Our starting design is a 69-residue minibinder that lays its third and fourth helices against a polysaccharide deacetylase family protein from Bacillota.

Here is the target: MEKEAPAGNPAGTAAVRPVFSDAEDGEEEERKKIALSFDDGPHPAYTEQLLDGLKKRGVKASFFVTGEHAALHPDIIRRMSSEGHLIGNHTYTHIQLNGSNREQFKEELLHTNEVIAEITGEEVLYVRPPYGSWDKTLEAELNMFPVLWTVDPLDWCSSSVSDIVRRVVREAEENDIILMHDYYDTGVTAALEIVDELLAEGYTFVTVEEILFD

And here is the binder: MRLTPEEALALLNDPATYEALLAAARELNPEPSRREFRRLVVRKFAQFNDILDSEQLIEAIRQSMRRFR

Predicted structure:
């Protein structure tokens, strides 16, 4: 796989995948999928409270961490990985890409990837750029996929857990990616209530990888 | 030698590529999970970001995942 182009050998036969043989895996793949994602962590207290709640519920989420917070809390990053959550890159210091800082932005992404990979032993493949500001040419330079969101309840600026929960539950649809922030107590409390409500509606919580590629 | 976009896409969708990816996954874990296989496919196919755009890569990855149980 690391070599240059192999000899072309196009398949002459369309593959037909068996549909019914593995009920447990097939049933999970046919459920309503939704992804819960968190920006700006880890927070030394709130992120662990969140991880506890997710573990009790048997659900997975995706965490787009800043490099500076990850460097301060390698034990939390290690826990995210060992409990099956996706870890993505949210730059080192939460900078926003603009017309004058492209090289700084790229260096923050590389630095954050190194911090996370040193802790987990795995490459980081996903970035959520702060404020959604992205340059498509960076995808080829970094071999990374940008991941945005489809539902934003504005948890970071709301004082009402019940309003956050209601907004998400009302708007949620299959294959949505919900943006939350685990750097706030209200965000963590709301997130766990959202999980309870959406599980009751038959959703399966998956990582953003599964939304993108499954 | 560098591939054209058409050659790269043909390579990524080739059943022989799928079998090589599956063999590579089995070297790491003889019974790889769907999550383990997906991460390997994503990692390998991301190397083509300088040839293929994101939509082409995502769809090629999805096709490999459809072949995996």
């Amino acid at each position: 796989m690391e070599k240059e182009a192999p000899a072309g050998n196009p398949a002459g036969t369309a593959a037909v995948r068996p549909v019914f043989s593995d009920a447990e895996d097939g049933e999970e793949e046919e459920r309503k999928k939704i992804a819960l994602s968190f920006d700006d962590g880890p927070h030394p207290a709130y992120t662990e409270q969140l991880l506890d709640g997710l573990k009790k519920r048997g659900v997975k989420a995706s965490f787009f961490v800043t490099g500076e917070h990850a460097a301060l809390h390698p034990d939390i990053i290690r826990r995210m990985s060992s409990e099956g959550h996706l870890i993505g890159n949210h730059t080192y210091t939460h900078i926003q890409l603009n017309g004058s800082n492209r090289e700084q932005f790229k260096e923050e992404l590389l630095h954050t990837n190194e911090v996370i990979a040193e802790i987990t032993g795995e490459e980081v493949l996903y970035v959520r750029p702060p404020y959604g500001s992205w340059d498509k040419t960076l995808e080829a330079e970094l071999n990374m996929f940008p991941v945005l969101w489809t539902v934003d309840p504005l948890d970071w600026c709301s004082s009402s857990v019940s309003d956050i929960v209601r907004r998400v539950v009302r708007e949620a649809e299959e294959n949505d990616i919900i943006l939350m922030h685990d750097y706030y107590d209200t965000g963590v409390t709301a997130a766990l209530e959202i999980v309870d409500e959406l599980l009751a509606e038959g959703y399966t919580f998956v990582t953003v990888e599964e939304i993108l590629f499954d | 030698m560098r591939l054209t976009p058409e050659e790269a896409l043909a390579l990524l969708n080739d059943p022989a590529t799928y079998e090589a990816l599956l063999a590579a996954a089995r070297e790491l874990n003889p019974e790889p999970s769907r999550r383990e296989f997906r991460r390997l496919v994503v990692r390998k196919f991301a190397q083509f970001n300088d040839i293929l755009d994101s939509e082409q890569l995502i769809e090629a990855i999805r096709q490999s995942m459809r072949r995996f149980r």

Nothing is measured in a lab; every structure and outcome is a computed prediction.

On helix 3, the binder's R34, R38 and R39 form salt bridges with an acidic patch, the target's E122, E209 and D214. Further along, V42 rests on the target's L125, F145 and F213, while A46 meets its N143. From helix 4, the binder's I58, I61 and R62 gather around that same F213.

We begin with R38→K, on helix 3. In this mutant, the predicted interaction with the target is weakened. Arginine lies against the target's E209, E210 and F213 and pairs with E209 and D214. Lysine keeps only the D214 bridge, and the binder shifts, its R35 finding the target's E210. Charge alone apparently cannot replace arginine's broad, flat tip, so R38 stays.

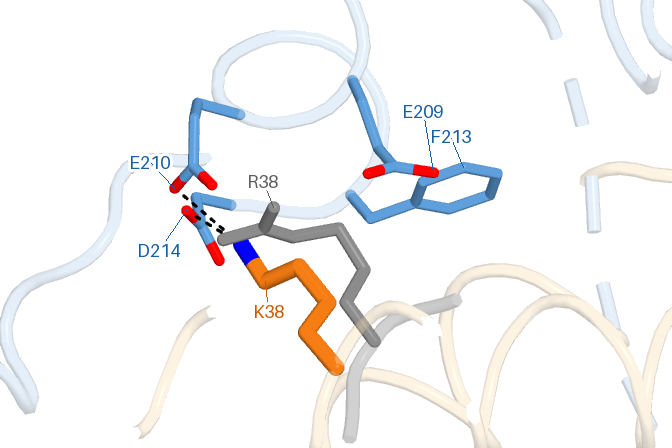
R38→K beside target E209, F213 and D214, with the old side chain gray, the new one orange and target residues blue. In every panel, a dashed line is a polar contact in that particular model; the description keeps to bonds found in a majority of the models.

Checked in silico, R43→K with N49→A looks like a large upgrade. On helix 3, R43 only grazes the target's E123, whereas K43 forms a salt bridge with it. N49 hydrogen-bonds to the backbone of the target's E139; alanine rests against E139 and bonds through its own backbone to the target's K136. The binder resettles: S54 loses its bond to E139, but the L52 backbone reaches K136 and R35 pairs with E209. Neither swap can claim the credit alone, and both enter the running best.

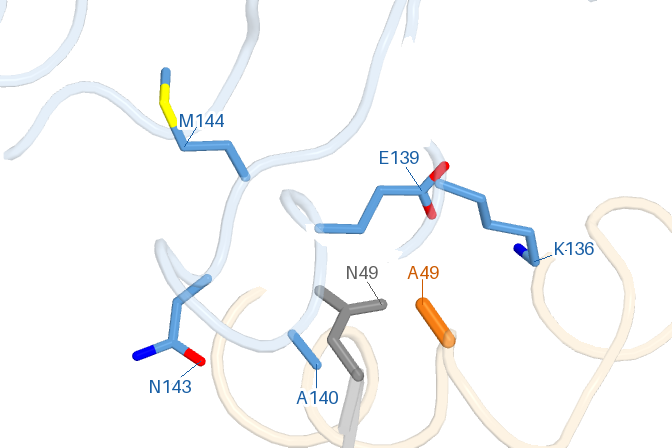
N49→A near target K136, E139 and A140.

Swapping in R38→V and R39→Y is expected to leave a weaker binder. Both helix 3 positions keep some packing, but their salt bridges to the target's E209, D214 and E122 vanish, as do those of the binder's R35. Neutral side chains presumably leave this acidic patch short of partners. We keep the arginines.

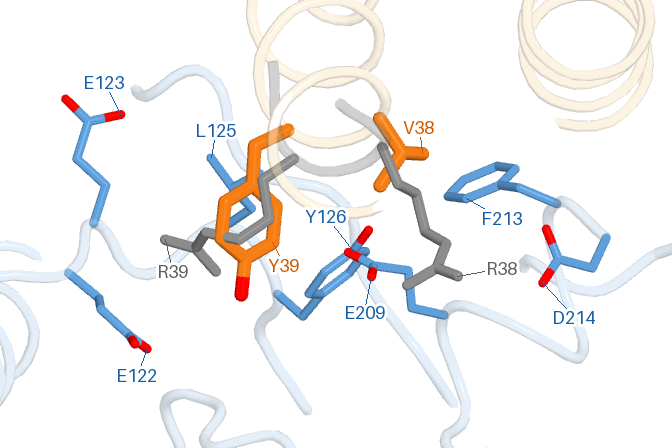
R38→V and R39→Y among target E122, L125, E209, F213 and D214.

For Q47→G, the computed verdict is essentially no change from the running best. Either residue merely brushes the target's A140 and N143 from helix 3, so there seems little to lose. The binder's D50 settles against A140 without evident benefit, and Q47 stays.

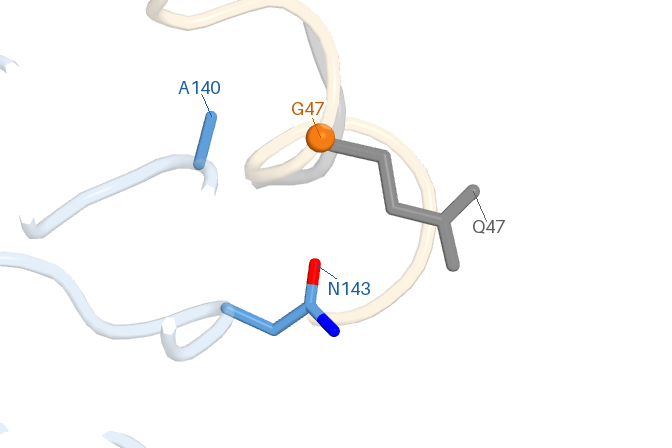
Q47→G beside target A140 and N143.

If the binder takes on A46→L, its predicted engagement with the target is enhanced. Alanine, on helix 3, reaches only the target's N143, while leucine extends to M144 and F145, and the binder's A49 now meets A140. The larger hydrophobic side chain probably fills space that alanine leaves open. L46 joins the running best.

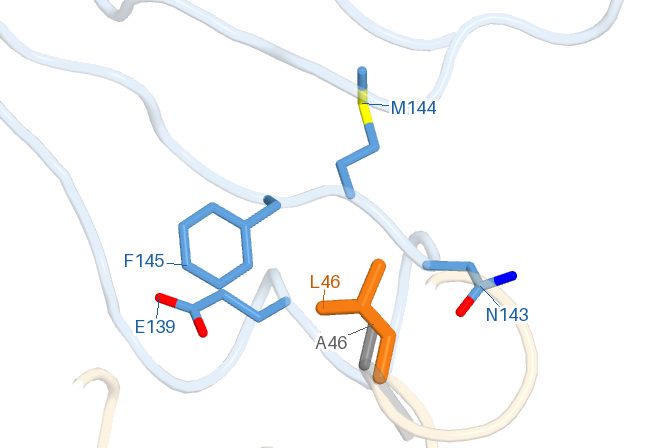
A46→L against target N143, M144 and F145.

In the mutant with R38→H, I61→W and R62→M, the modelled interaction is greatly weakened. All the original residues touch the target's F213, with R38 adding salt bridges and R62 a bond to the backbone of the target's L212. The mutant cannot be placed reliably, so lost charge and crowding by tryptophan are only guesses. We discard it.

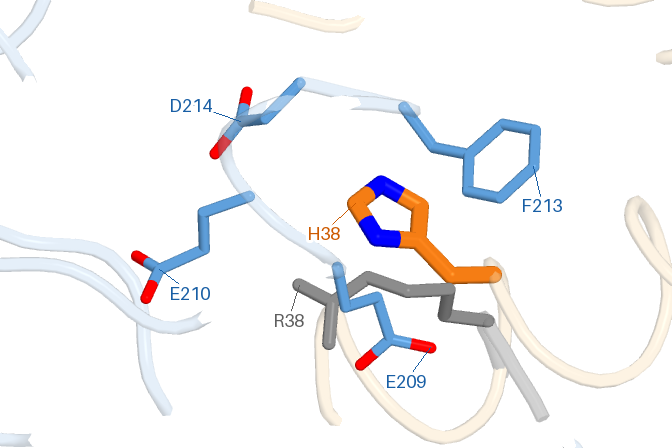
R38→H near target E209, F213 and D214.

On computational inspection, L46→T, D50→T and S54→M together look like a wash. Threonine at 46 gives up the target's F145 and touches E139, while position 50 stays peripheral. On helix 4, methionine reaches the target's F145 and P146, where serine made little contact. A loss and a gain may cancel, and nothing is carried forward.

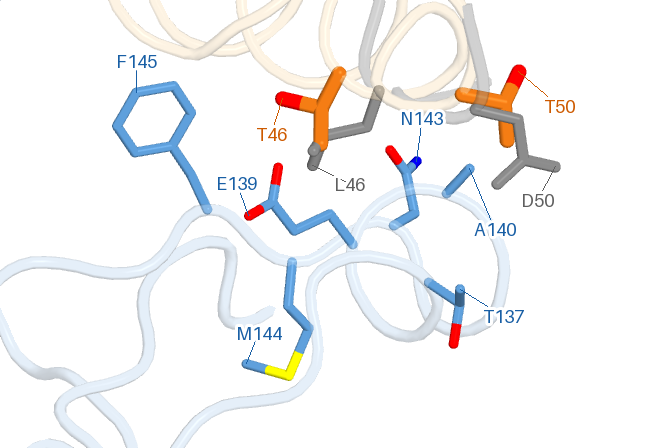
L46→T and D50→T alongside target E139, A140, N143 and F145.

Bringing in R38→K and K43→L is predicted to give a much weaker binder. Lysine at 38 keeps its packing this time, but again lacks the bridge to the target's E209, which the binder's R39 picks up. Leucine at 43 lies against the target's L125 and N143 but cannot pair with E123. Both lost bridges plausibly matter, and the running best stands.

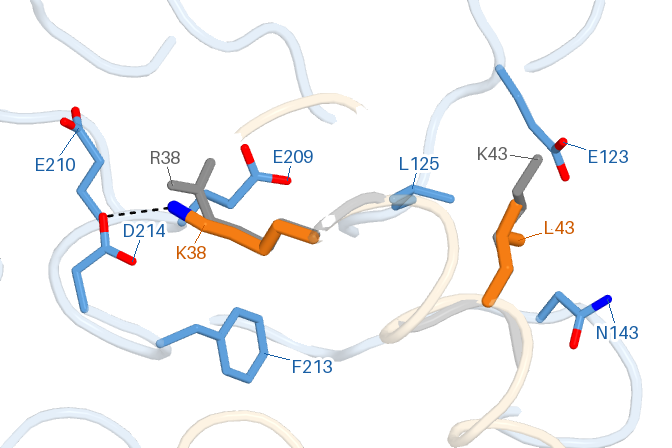
R38→K and K43→L near target E123, L125, E209 and D214, with the old binder laid onto the new pose.

For R35→K, A49→M and L52→R, the prediction is a large regression from the running best. Beforehand, R35 bridges to the target's E122 and E209, while A49 and the loop residue L52 hold its K136 through their backbones. Afterward there is no trustworthy arrangement to inspect, so we cannot assign blame. None of these swaps is kept.

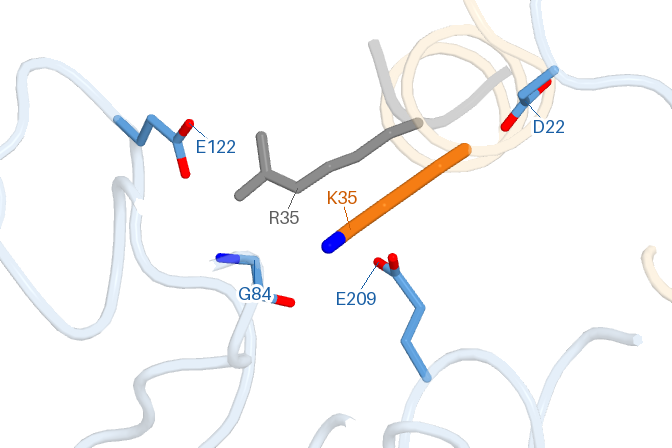
R35→K with target E122 and E209.

If the binder adopts Q47→G, D50→V and L52→V, its engagement is expected to be impaired. Positions 47 and 50 remain marginal, and valine at 52 keeps the backbone bond to the target's K136. The binder's A49 slips off the target's A140, but the contacts explain little. Glycine and valine are poor helix formers and may unsettle the end of helix 3. We leave this mutant behind.

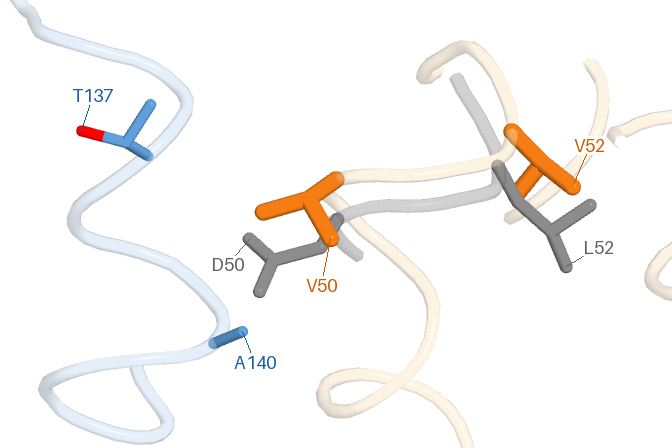
D50→V and L52→V near target T137 and A140.

In the R34→T, K43→E and D53→S mutant, the computed interaction is sharply weakened. R34 normally pairs with the target's D214 and K43 with its E123, while the loop residue D53 hardly participates. No dependable placement emerges, though removing positive charge and pointing a glutamate toward E123 would plausibly work against this acidic surface. These swaps are dropped.

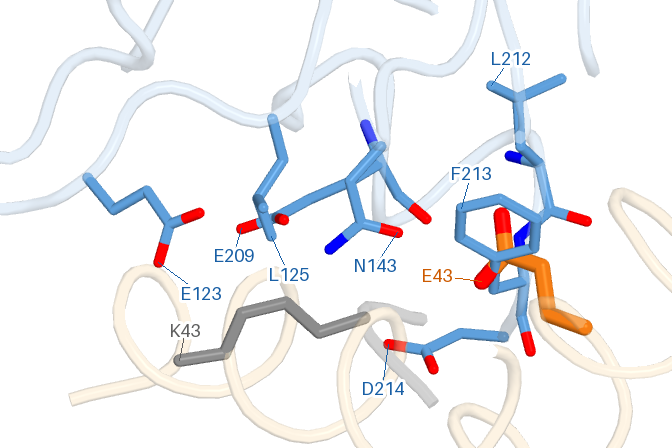
K43→E near target E123, L125 and N143, with the mutant laid onto the earlier design's pose.

Examined in silico, L46→D, L52→W and I61→L look like a major downgrade. In the running best, L46 covers the target's N143, M144 and F145, L52 bonds to its K136, and I61 leans on its F213. Where the mutant sits is uncertain. Burying aspartate's charge beside F145 is a reasonable suspect, but that swap is not tested alone. We keep none of them.

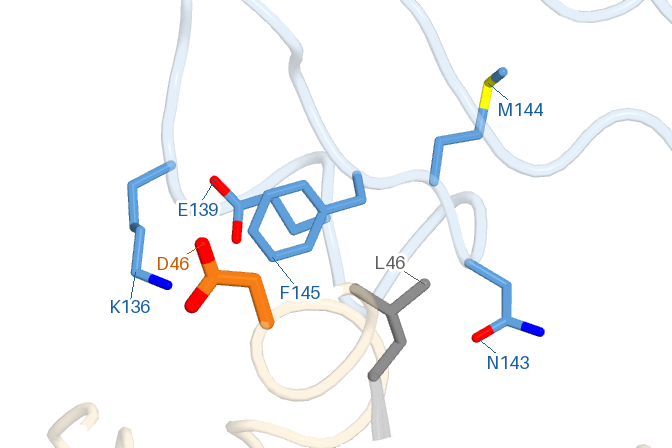
L46→D near target N143, M144 and F145, with the mutant superimposed on the earlier design's pose.

Swapping in R35→N, D53→Y and L57→R is predicted to leave a far weaker binder. Asparagine lacks the charge that pairs R35 with the target's E122 and E209, while D53 and helix 4's L57 previously only skim the target. Arginine at 57 might also disturb the binder's own packing, but without a credible complex this is conjecture. The running best holds.

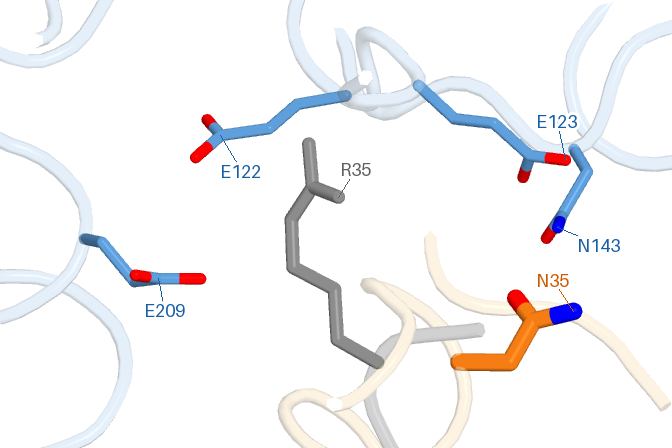
R35→N beside target E122, E123 and E209.

For Q47→Y with L57→M, we compute about no change from the running best. Tyrosine, like glutamine, scarcely meets the target's A140 and N143. Methionine reaches the target's F145, and the binder's K43 adds a backbone bond to N143. The extra contacts bring no clear gain, and neither swap is retained.

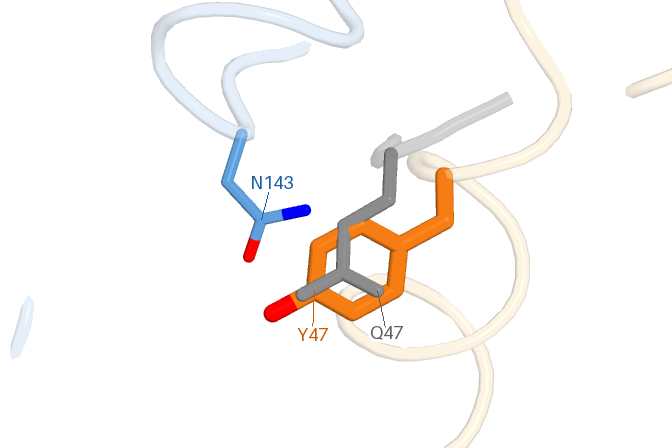
Q47→Y next to target N143.

If the binder takes on K43→R and F48→Y, its modelled engagement is preserved. Arginine loses lysine's packing against the target's L125 but now makes the E123 bridge, suggesting that either positive residue serves in this pose. Position 48, also on helix 3, has no consistent target contact either way. We stay with K43 and F48.

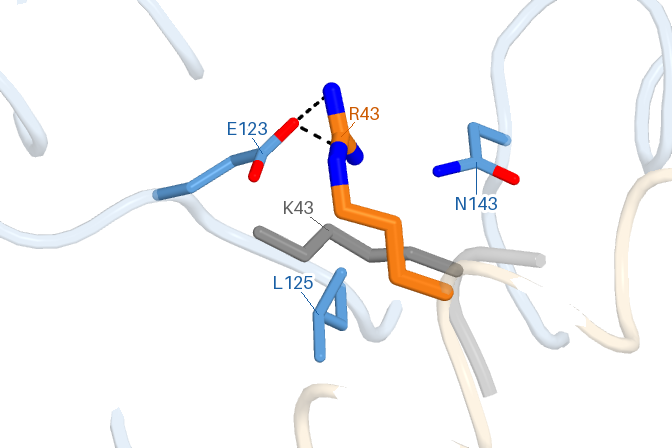
K43→R with target E123, L125 and N143.

In the mutant carrying D50→P, S54→N and I61→V, the predicted interaction is strengthened. Proline settles onto the target's A140, which aspartate only grazes. Asparagine at 54 turns serine's glancing contacts into hydrogen bonds with the target's K136 and E139, and also meets F145. Valine at 61 still touches the target's F213, though the binder's A49 loses its packing. Longer polar reach and less negative charge may both help, but we cannot separate them. All three swaps enter the running best.

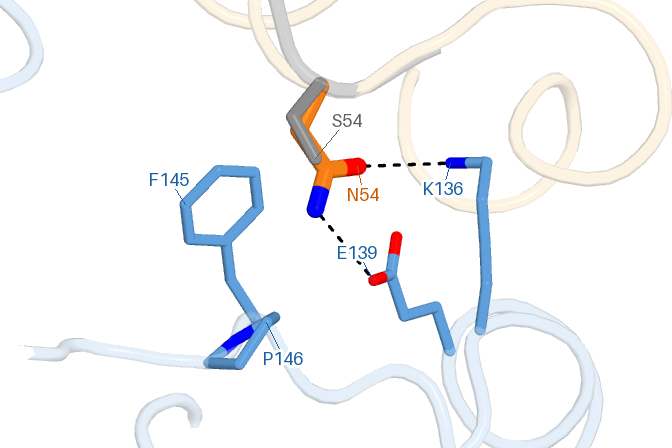
S54→N among target K136, E139, F145 and P146.

Checked computationally, R34→M looks like a wash. This helix 3 position loses its salt bridge to the target's D214, while the binder's Q47 bonds to the A140 backbone and its L57 meets F145. Those gains may compensate, or the bridge may be dispensable because the binder's R38 also serves D214. R34 stays.

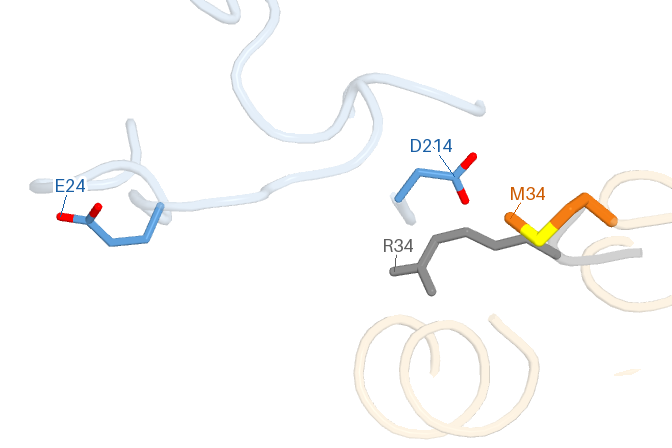
R34→M near target E24 and D214.

The best design overall therefore carries R43→K, A46→L, N49→A, D50→P, S54→N and I61→V. It is predicted to bind far better than the start, with a confidently modelled interface.

Its sequence is: MRLTPEEALALLNDPATYEALLAAARELNPEPSRREFRRLVVKKFLQFAPILDNEQLIEAVRQSMRRFR

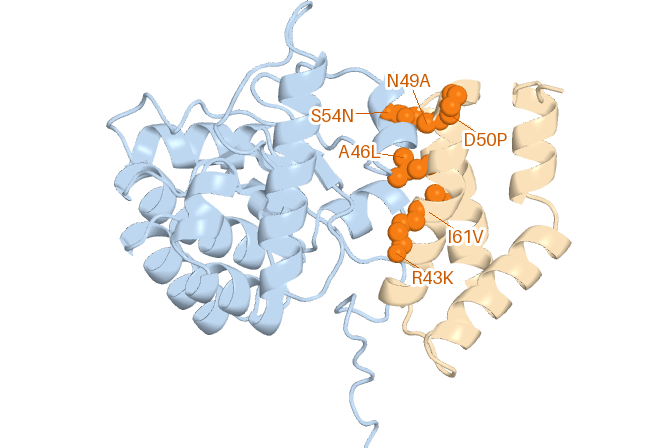
The final complex, with the target pale blue, the binder pale orange and side chains that differ from the start as orange spheres.

So what does this target want? The predictions favor a positive face on helix 3, with arginines at 35, 38 and 39 and lysine or arginine at 43, meeting the target's E122, E123, E209 and D214. The case is clearest at 38, where even lysine falls short. They also favor hydrophobic cover for the target's L125, F145 and F213, supplied by the binder's V42, L46, I58 and V61, with R62 bonding to the target's backbone nearby. Leucine at 46 is the one gain traced to a single swap.

Around the target's K136, E139 and A140, the favored combination is a small residue at 49, proline at 50 and a hydrogen-bonding asparagine at 54, although each arrives with other swaps. Binder positions 34 and 47 look tolerant. The predictions argue against neutralizing or reversing the central positive charges and, more tentatively, against an acid at 46, a bulky ring at 61, or glycine and valine together near the end of helix 3.